The target was a peptide-methionine (R)-S-oxide reductase from Plakobranchidae, possibly a single domain of it.

Target sequence: MGDMHSQEVNGLADTTQEARPGKITKTDAEWKQTLTPEQYSVCRRQGTERAFTGVLLDNKKKGVYICAACHTELFSSSAKFDSGSGWPSFYDVLKDKDVSKLPAVDIRQDISHGMRRTEVLCGKCGSHLGHVFNDGPNPTGLRYCINSVSLGFKEGGSSGGSTSGN

The site combined strands and surrounding loops, presenting aromatic and charged side chains to a helical, 89-residue minibinder.

Starting binder: QPPSLPEQLANEIISSMPSKEISDEEIRRFIRSQLPEQNLSDADVERILAILKEMRRISRERRASGSKDSSGYFAAGRKLLDRIERILQ

A model of the two together, with the target as the first chain:
């Protein structure tokens, strides 16, 4: 599952142009109507939530983290770890449900303020999620550092019954 | 509202900080590599170093002690972030 790939993170750093089925396109106005102001600021305007403020930072429940904007499943609780950074951190990403060889996220290079980072975006809707680094733990060596406000959470893979179907 | 440059840089340092145990010298190199345009004095680097180590200490102690109360941890983390921001003013 780490096949996407310290090589791609290091070398190319832009997967946003690759086709995948089920991409979601909405206007800016449509996103503003469905997202909270904070979600909109982070997901659509590339804002960063302030460290140590996110409600999912300390979440220890088993389940699945989804895109706050389009609800695509992005990260498993089993890949979550404490990085000490003030944001939720994951060492791996889920696969795209329609193209299982693709990760659920896209990446692209972010070179701003003299810093080089790799941006992580939702693969279906392009929402800004955070950044990925090559300093994570085994087995992948990756650290997806993700804004809590860009995520929702489905507890127990929705094992608590019909809450996601309600 | 977009964050100020000091706020953005402080978040970027904290988010980019390696998750693994690293030496003080490695942390000093990290600080300088992330802020090449910021003319940091040696004293500023040492202050930021101490803050980053304190953040990791708080996180490690919280995990080891098993506290479910996150409010103290978040407040401590935000105070440390504020201190980095002030150094970068």
């Amino acid at each position: 599952m780490g096949d996407m790939h310290s090589q791609e993170v290091n070398g190319l750093a832009d997967t946003t142009q690759e086709a995948r089925p089920g991409k979601i396109t909405k206007t800016d106005a449509e996103w503003k109507q469905t997202l909270t102001p904070e979600q909109y600021s982070v997901c659509r305007r590339q804002g960063t939530e302030r460290a140590f403020t996110g409600v999912l930072l300390d979440n220890k429940k088993k389940g699945v983290y989804i895109c706050a904007a389009c609800h695509t499943e992005l990260f498993s609780s089993s890949a979550k770890f404490d990085s000490g950074s003030g944001w939720p951190s994951f060492y791996d990403v889920l696969k795209d449900k329609d193209v299982s060889k693709l990760p659920a996220v896209d990446i692209r290079q972010d070179i701003s303020h003299g810093m080089r980072r790799t941006e992580v975006l939702c693969g279906k809707c392009g929402s800004h999620l955070g950044h990925v680094f090559n300093d994570g733990p085994n087995p992948t060596g990756l650290r997806y550092c993700i804004n809590s406000v860009s995520l929702g959470f489905k507890e127990g893979g929705s094992s608590g019954g019909s809450t996601s179907g309600n | 509202q977009p964050p100020s440059l000091p706020e953005q840089l402080a978040n970027e340092i904290i988010s980019s900080m390696p998750s693994k145990e690293i030496s003080d010298e490695e942390i000093r190199r990290f600080i300088r590599s992330q802020l090449p345009e910021q003319n940091l004095s040696d004293a500023d680097v040492e202050r930021i170093l101490a803050i980053l180590k304190e953040m990791r200490r708080i996180s490690r102690e919280r995990r080891a002690s098993g506290s479910k109360d996150s409010s103290g941890y978040f407040a401590a983390g935000r105070k440390l972030l504020d201190r980095i921001e002030r150094i970068l003013q």

Binder helix 1 lay against target Trp87, Arg117 and Phe133, while helix 4 met target Arg50, Phe52 and Asp58. All structures and binding outcomes here were computed, not measured. Each design edited the incumbent, the best binder up to that point.

## Design 1

Pro18→Lys, Tyr73→Leu and Glu85→Gln rendered the binder far less potent in prediction, with no reliable pose. Binder Tyr73 had rested on target Phe52, Glu85 had paired with target Arg50, and loop residue Pro18 had grazed target Asp135. Losing the ring, the charge or the loop's rigidity could each have contributed.

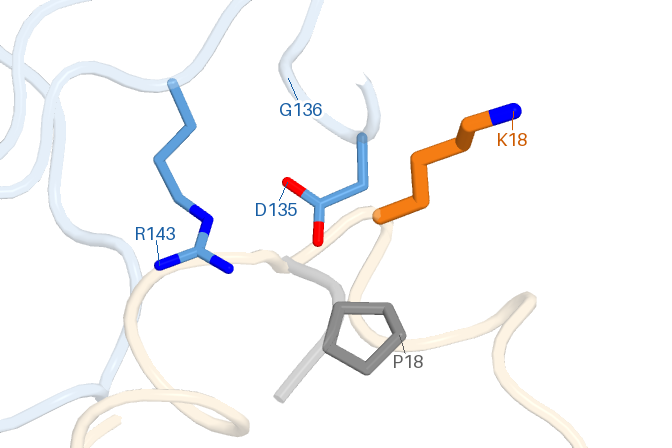
Pro18→Lys, overlaid on the earlier pose near target Asp135 and Arg143, with the old side chain gray, the new orange and target residues blue. The close-ups each come from a single predicted structure, whose polar contacts are dashed; only those that persist from model to model count as bonds in the text.

## Design 2

Following Ile14→Leu, the binder was predicted to bind more strongly, and it became the incumbent. This helix 1 position kept its packing on target Trp87 but left target Ser85, while binder Ser19 gained a backbone hydrogen bond to target Asp135. Leucine, which suits helices better, may have seated the segment more comfortably.

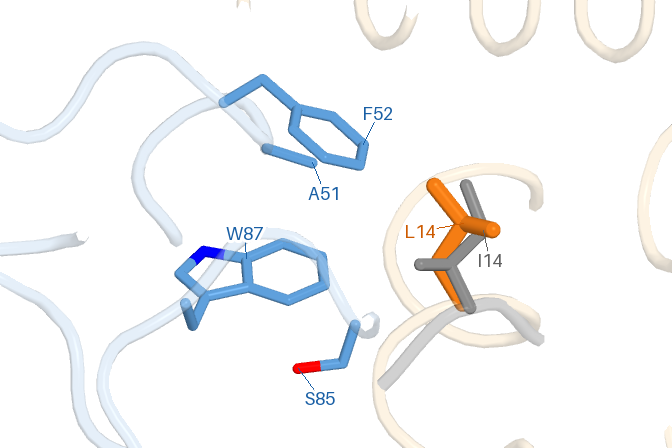
Ile14→Leu beside target Ser85 and Trp87.

## Design 3

When Glu46→Asp, Phe74→Asn and Gly77→Gln were introduced, predicted binding declined sharply. On helix 4, binder Phe74 had covered target Phe52, Leu57 and Asp58; the smaller asparagine only brushed Phe52. Neither Asp46 nor Gln77 made a steady contact. The pose shifted and helix 1 lost contacts, plausibly because helix 4 was less well anchored.

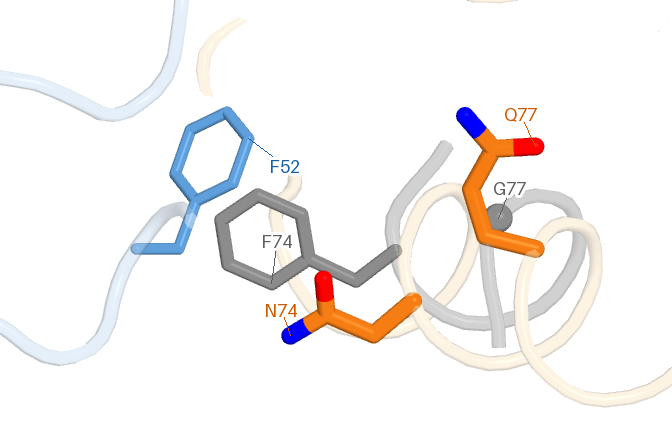
Phe74→Asn and Gly77→Gln near target Phe52, with the old binder overlaid on the new pose.

## Design 4

With Glu12→Asp, Pro18→Phe and Asp82→Asn, modelled binding was far weaker than the incumbent's. Binder Asp12 kept the salt bridge to target Arg117, but Asn82 offered target Arg50 only a hydrogen bond in place of a charge pair. Phe18 packed on target Gly84 and Ser85, while binder Ser16 and Ser19 lost their holds on target Phe133 and Asp135. The bulky ring may have displaced the loop.

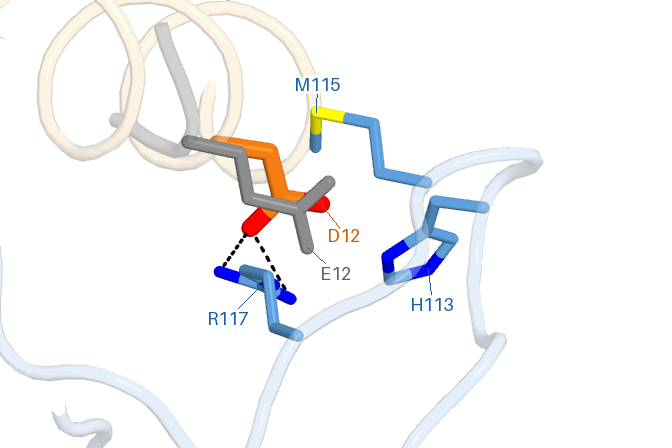
Glu12→Asp beside target His113, Met115 and Arg117.

## Design 5

After Asn11→Met, the binder was expected to hold the target about as tightly as the incumbent, which stayed. This helix 1 position traded a hydrogen bond to the backbone of target Ala51 for packing on target Arg50, still touching target Trp87. The exchange was apparently even.

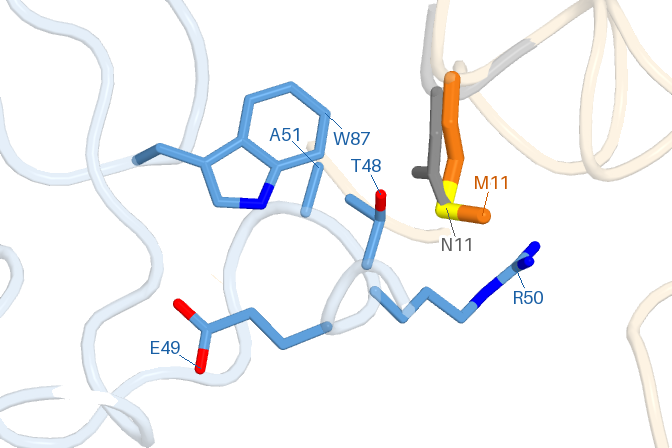
Asn11→Met among target Arg50, Ala51 and Trp87.

## Design 6

With Glu12→Ile, Leu81→Ile and Glu85→Asp, predicted binding went far down, and no dependable pose emerged. Isoleucine could not replace binder Glu12's salt bridge to target Arg117. The other edits reshaped one helix 4 partner of target Arg50 and shortened another, so both charged patches may have suffered.

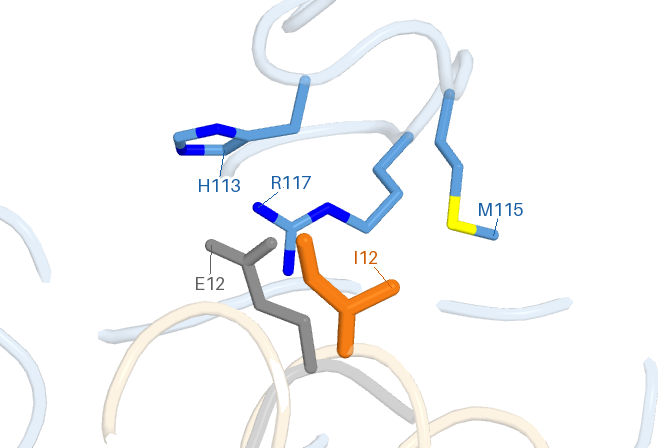
Glu12→Ile near target His113, Met115 and Arg117.

## Design 7

Leu14→Lys, Ser16→Val and Leu81→Glu made the binder far less potent in the model, leaving its placement uncertain. The original residues had packed on target Trp87, Phe133 and Arg50, respectively. Replacing both leucines with charged side chains probably spoiled nonpolar packing, though valine's part could not be separated.

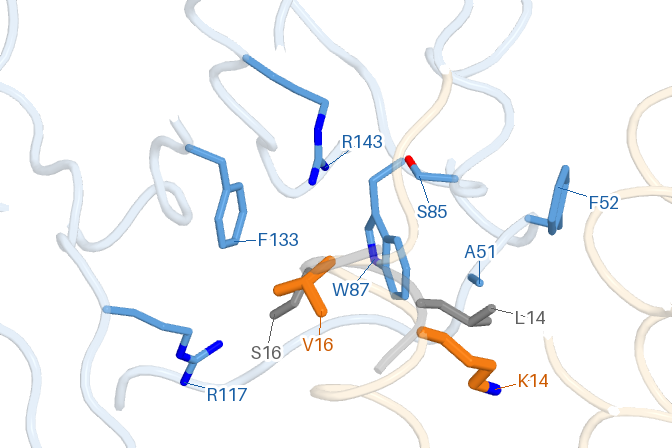
Leu14→Lys and Ser16→Val near target Trp87 and Phe133.

## Design 8

Following Ser15→Glu, Arg62→His and Arg78→Gln, computed binding was stronger, and all were carried forward. Binder Glu15 kept serine's contacts with target Trp87 and Arg143, and reached further along the strands: it packed on target Phe133 and Cys145, hydrogen-bonded to target His131 and formed a salt bridge with target Arg117.

Binder His62 hydrogen-bonded to target Asp58, which arginine had by then only grazed. Gln78 kept a hydrogen bond to the backbone of target Phe52 and added packing there. Position 15 changed most, but no edit was tested alone.

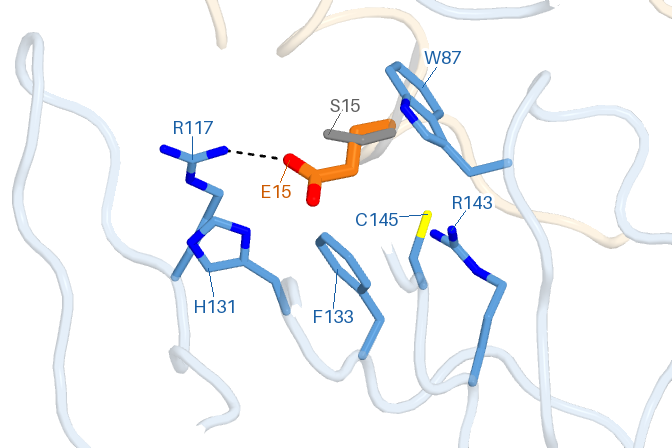
Ser15→Glu among target Trp87, Arg117, His131 and Phe133.

## Design 9

When Asn11→Met, Arg56→Gln and Phe74→Arg entered the incumbent, predicted binding improved, and all were kept. Binder Arg74 preserved packing on target Leu57 and added what phenylalanine could not: a salt bridge to target Asp58 and hydrogen bonds to the backbone of target Phe52 and Gly54. Binder Gln78 lost its own bond to that loop.

Met11 again exchanged backbone hydrogen bonding for packing, and position 56 had no steady contact before or after. Arg74 was thus the likeliest contributor, though unproven.

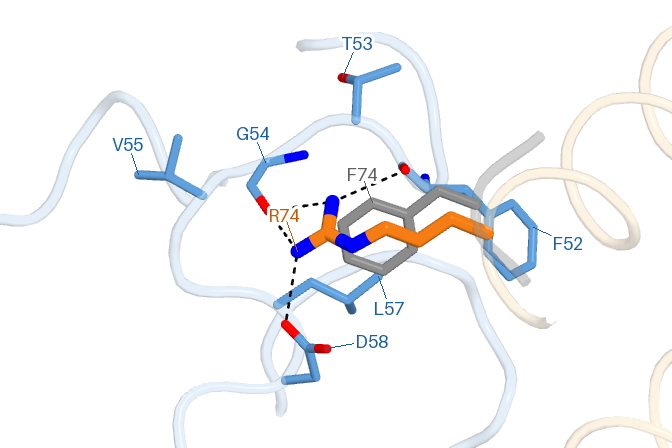
Phe74→Arg beside target Phe52, Gly54, Leu57 and Asp58.

## Design 10

Gln8→Met, Glu15→Arg and Ser70→Gln gave far weaker predicted binding and no trustworthy pose. Arginine at binder position 15 would have faced target Arg117, probably turning attraction into repulsion. The other edits replaced the binder's Gln8, which lay on target His113, and Ser70, which hydrogen-bonded to target Asp58.

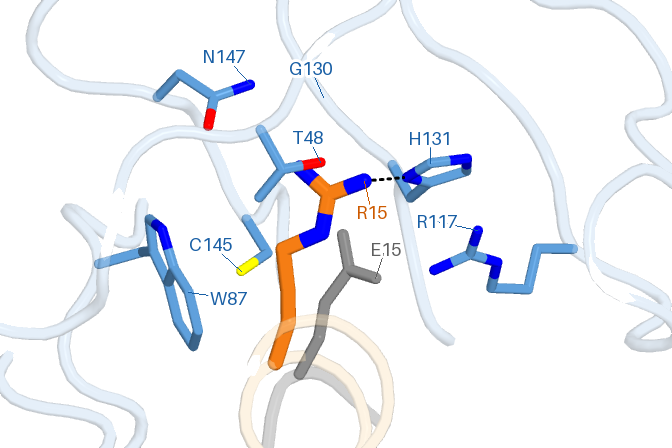
Glu15→Arg near target Trp87, Arg117 and His131.

## Design 11

After Pro18→Ala, Gln34→Asp and Ser59→Leu, the modelled hold was far looser, without a settled pose. Binder Gln34, on helix 2, had packed on target Met115. Pro18 had only skimmed target Asp135, and Ser59, on helix 3, target Ser83 and Gly84. These modest contacts did not explain so large a drop.

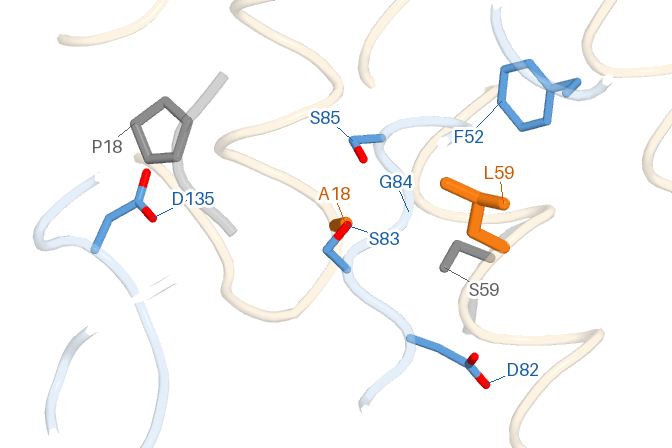
Ser59→Leu and Pro18→Ala, overlaid on the earlier pose near target Ser83, Gly84 and Asp135.

## Design 12

With Leu14→Ile, Glu15→His and Lys20→Ser, expected binding went down. Binder His15 retained the aromatic packing and the hydrogen bond to target His131, but no longer engaged target Arg117. Ser20 largely gave up lysine's contact with target Asp135. Ile14 still touched target Trp87, but undid the favorable edit of design 2.

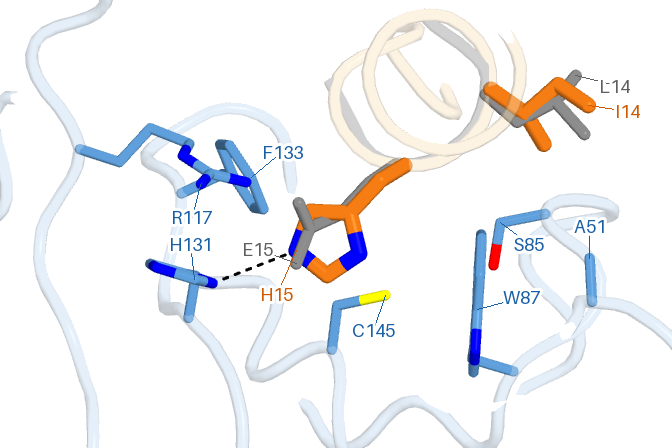
Glu15→His and Leu14→Ile near target Trp87, Arg117 and His131.

## Design 13

Lys20→Phe, Arg74→Ser and Leu81→Ile left the binder far less potent by prediction, with no convincing pose. Serine was presumably too short to span the target loop from Phe52 to Asp58 as binder Arg74 had. The accompanying edits altered the residues packing on target Asp135 and Arg50, so the cause remained shared or uncertain.

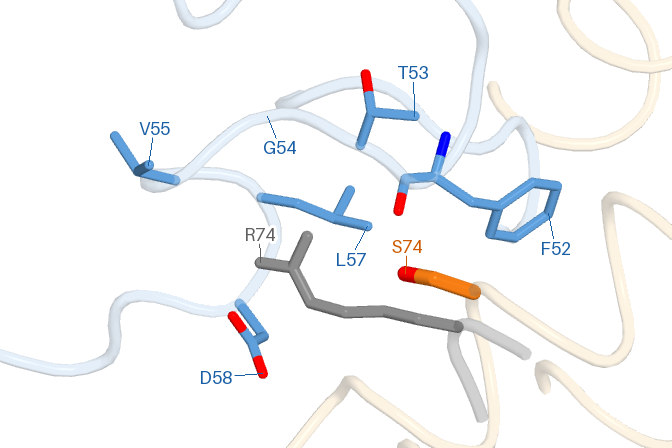
Arg74→Ser, overlaid on the earlier pose beside target Phe52, Gly54 and Asp58.

## Design 14

Following Arg74→Glu alone, the binder was predicted to bind far more weakly, and its pose was unresolved. Glutamate could not donate arginine's hydrogen bonds to the target backbone, and it probably repelled target Asp58. That uncharged phenylalanine had served here suggested an acid was harmful in itself.

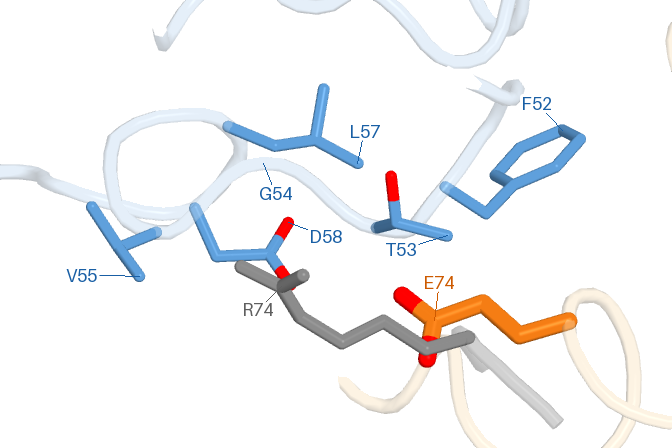
Arg74→Glu near target Phe52, Gly54, Leu57 and Asp58.

## Design 15

When Glu7→Gln, Glu15→Gln and Ser19→Val were introduced, computed binding held about steady, and the incumbent stayed. Binder Gln7 lost the salt bridge to target Arg50, while Gln15 hydrogen-bonded to target Arg117 and His131. Val19 added packing on target Ser83, Asp135 and Arg143. Either the charges were dispensable or valine offset their loss.

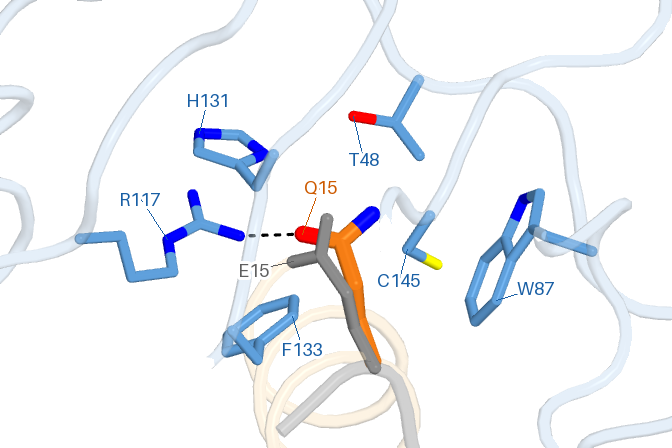
Glu15→Gln among target Trp87, Arg117, His131 and Phe133.

## What the predictions favored

Design 9 was the best overall, with a confidently modelled interface and far stronger predicted binding than the start. It carried Asn11→Met, Ile14→Leu, Ser15→Glu, Arg56→Gln, Arg62→His, Phe74→Arg and Arg78→Gln.

Final binder: QPPSLPEQLAMEILESMPSKEISDEEIRRFIRSQLPEQNLSDADVERILAILKEMQRISREHRASGSKDSSGYRAAGQKLLDRIERILQ

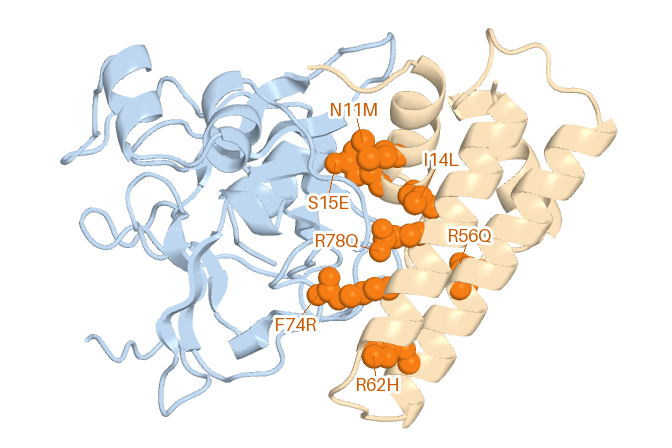
The final complex, with the target pale blue, the binder pale orange and side chains differing from the start as orange spheres.

On binder helix 1, the predictions favored leucine at 14 against target Trp87, and a long polar side chain at 15, glutamate or glutamine, reaching target Arg117 and His131. Position 11 accepted asparagine or methionine. On helix 4, they favored arginine at 74, spanning the target's Phe52 backbone, Leu57 and Asp58.

The best design also kept binder Glu12 opposite target Arg117, Tyr73 on target Phe52, and Leu81, Asp82 and Glu85 around target Arg50. These and binder Pro18 were changed only in combinations, all unfavorable, so their individual importance remained uncertain.

The clearest thing to avoid was an acid at binder position 74. Grouped edits also argued against short side chains there, arginine at 15, and charges at 14 or 81.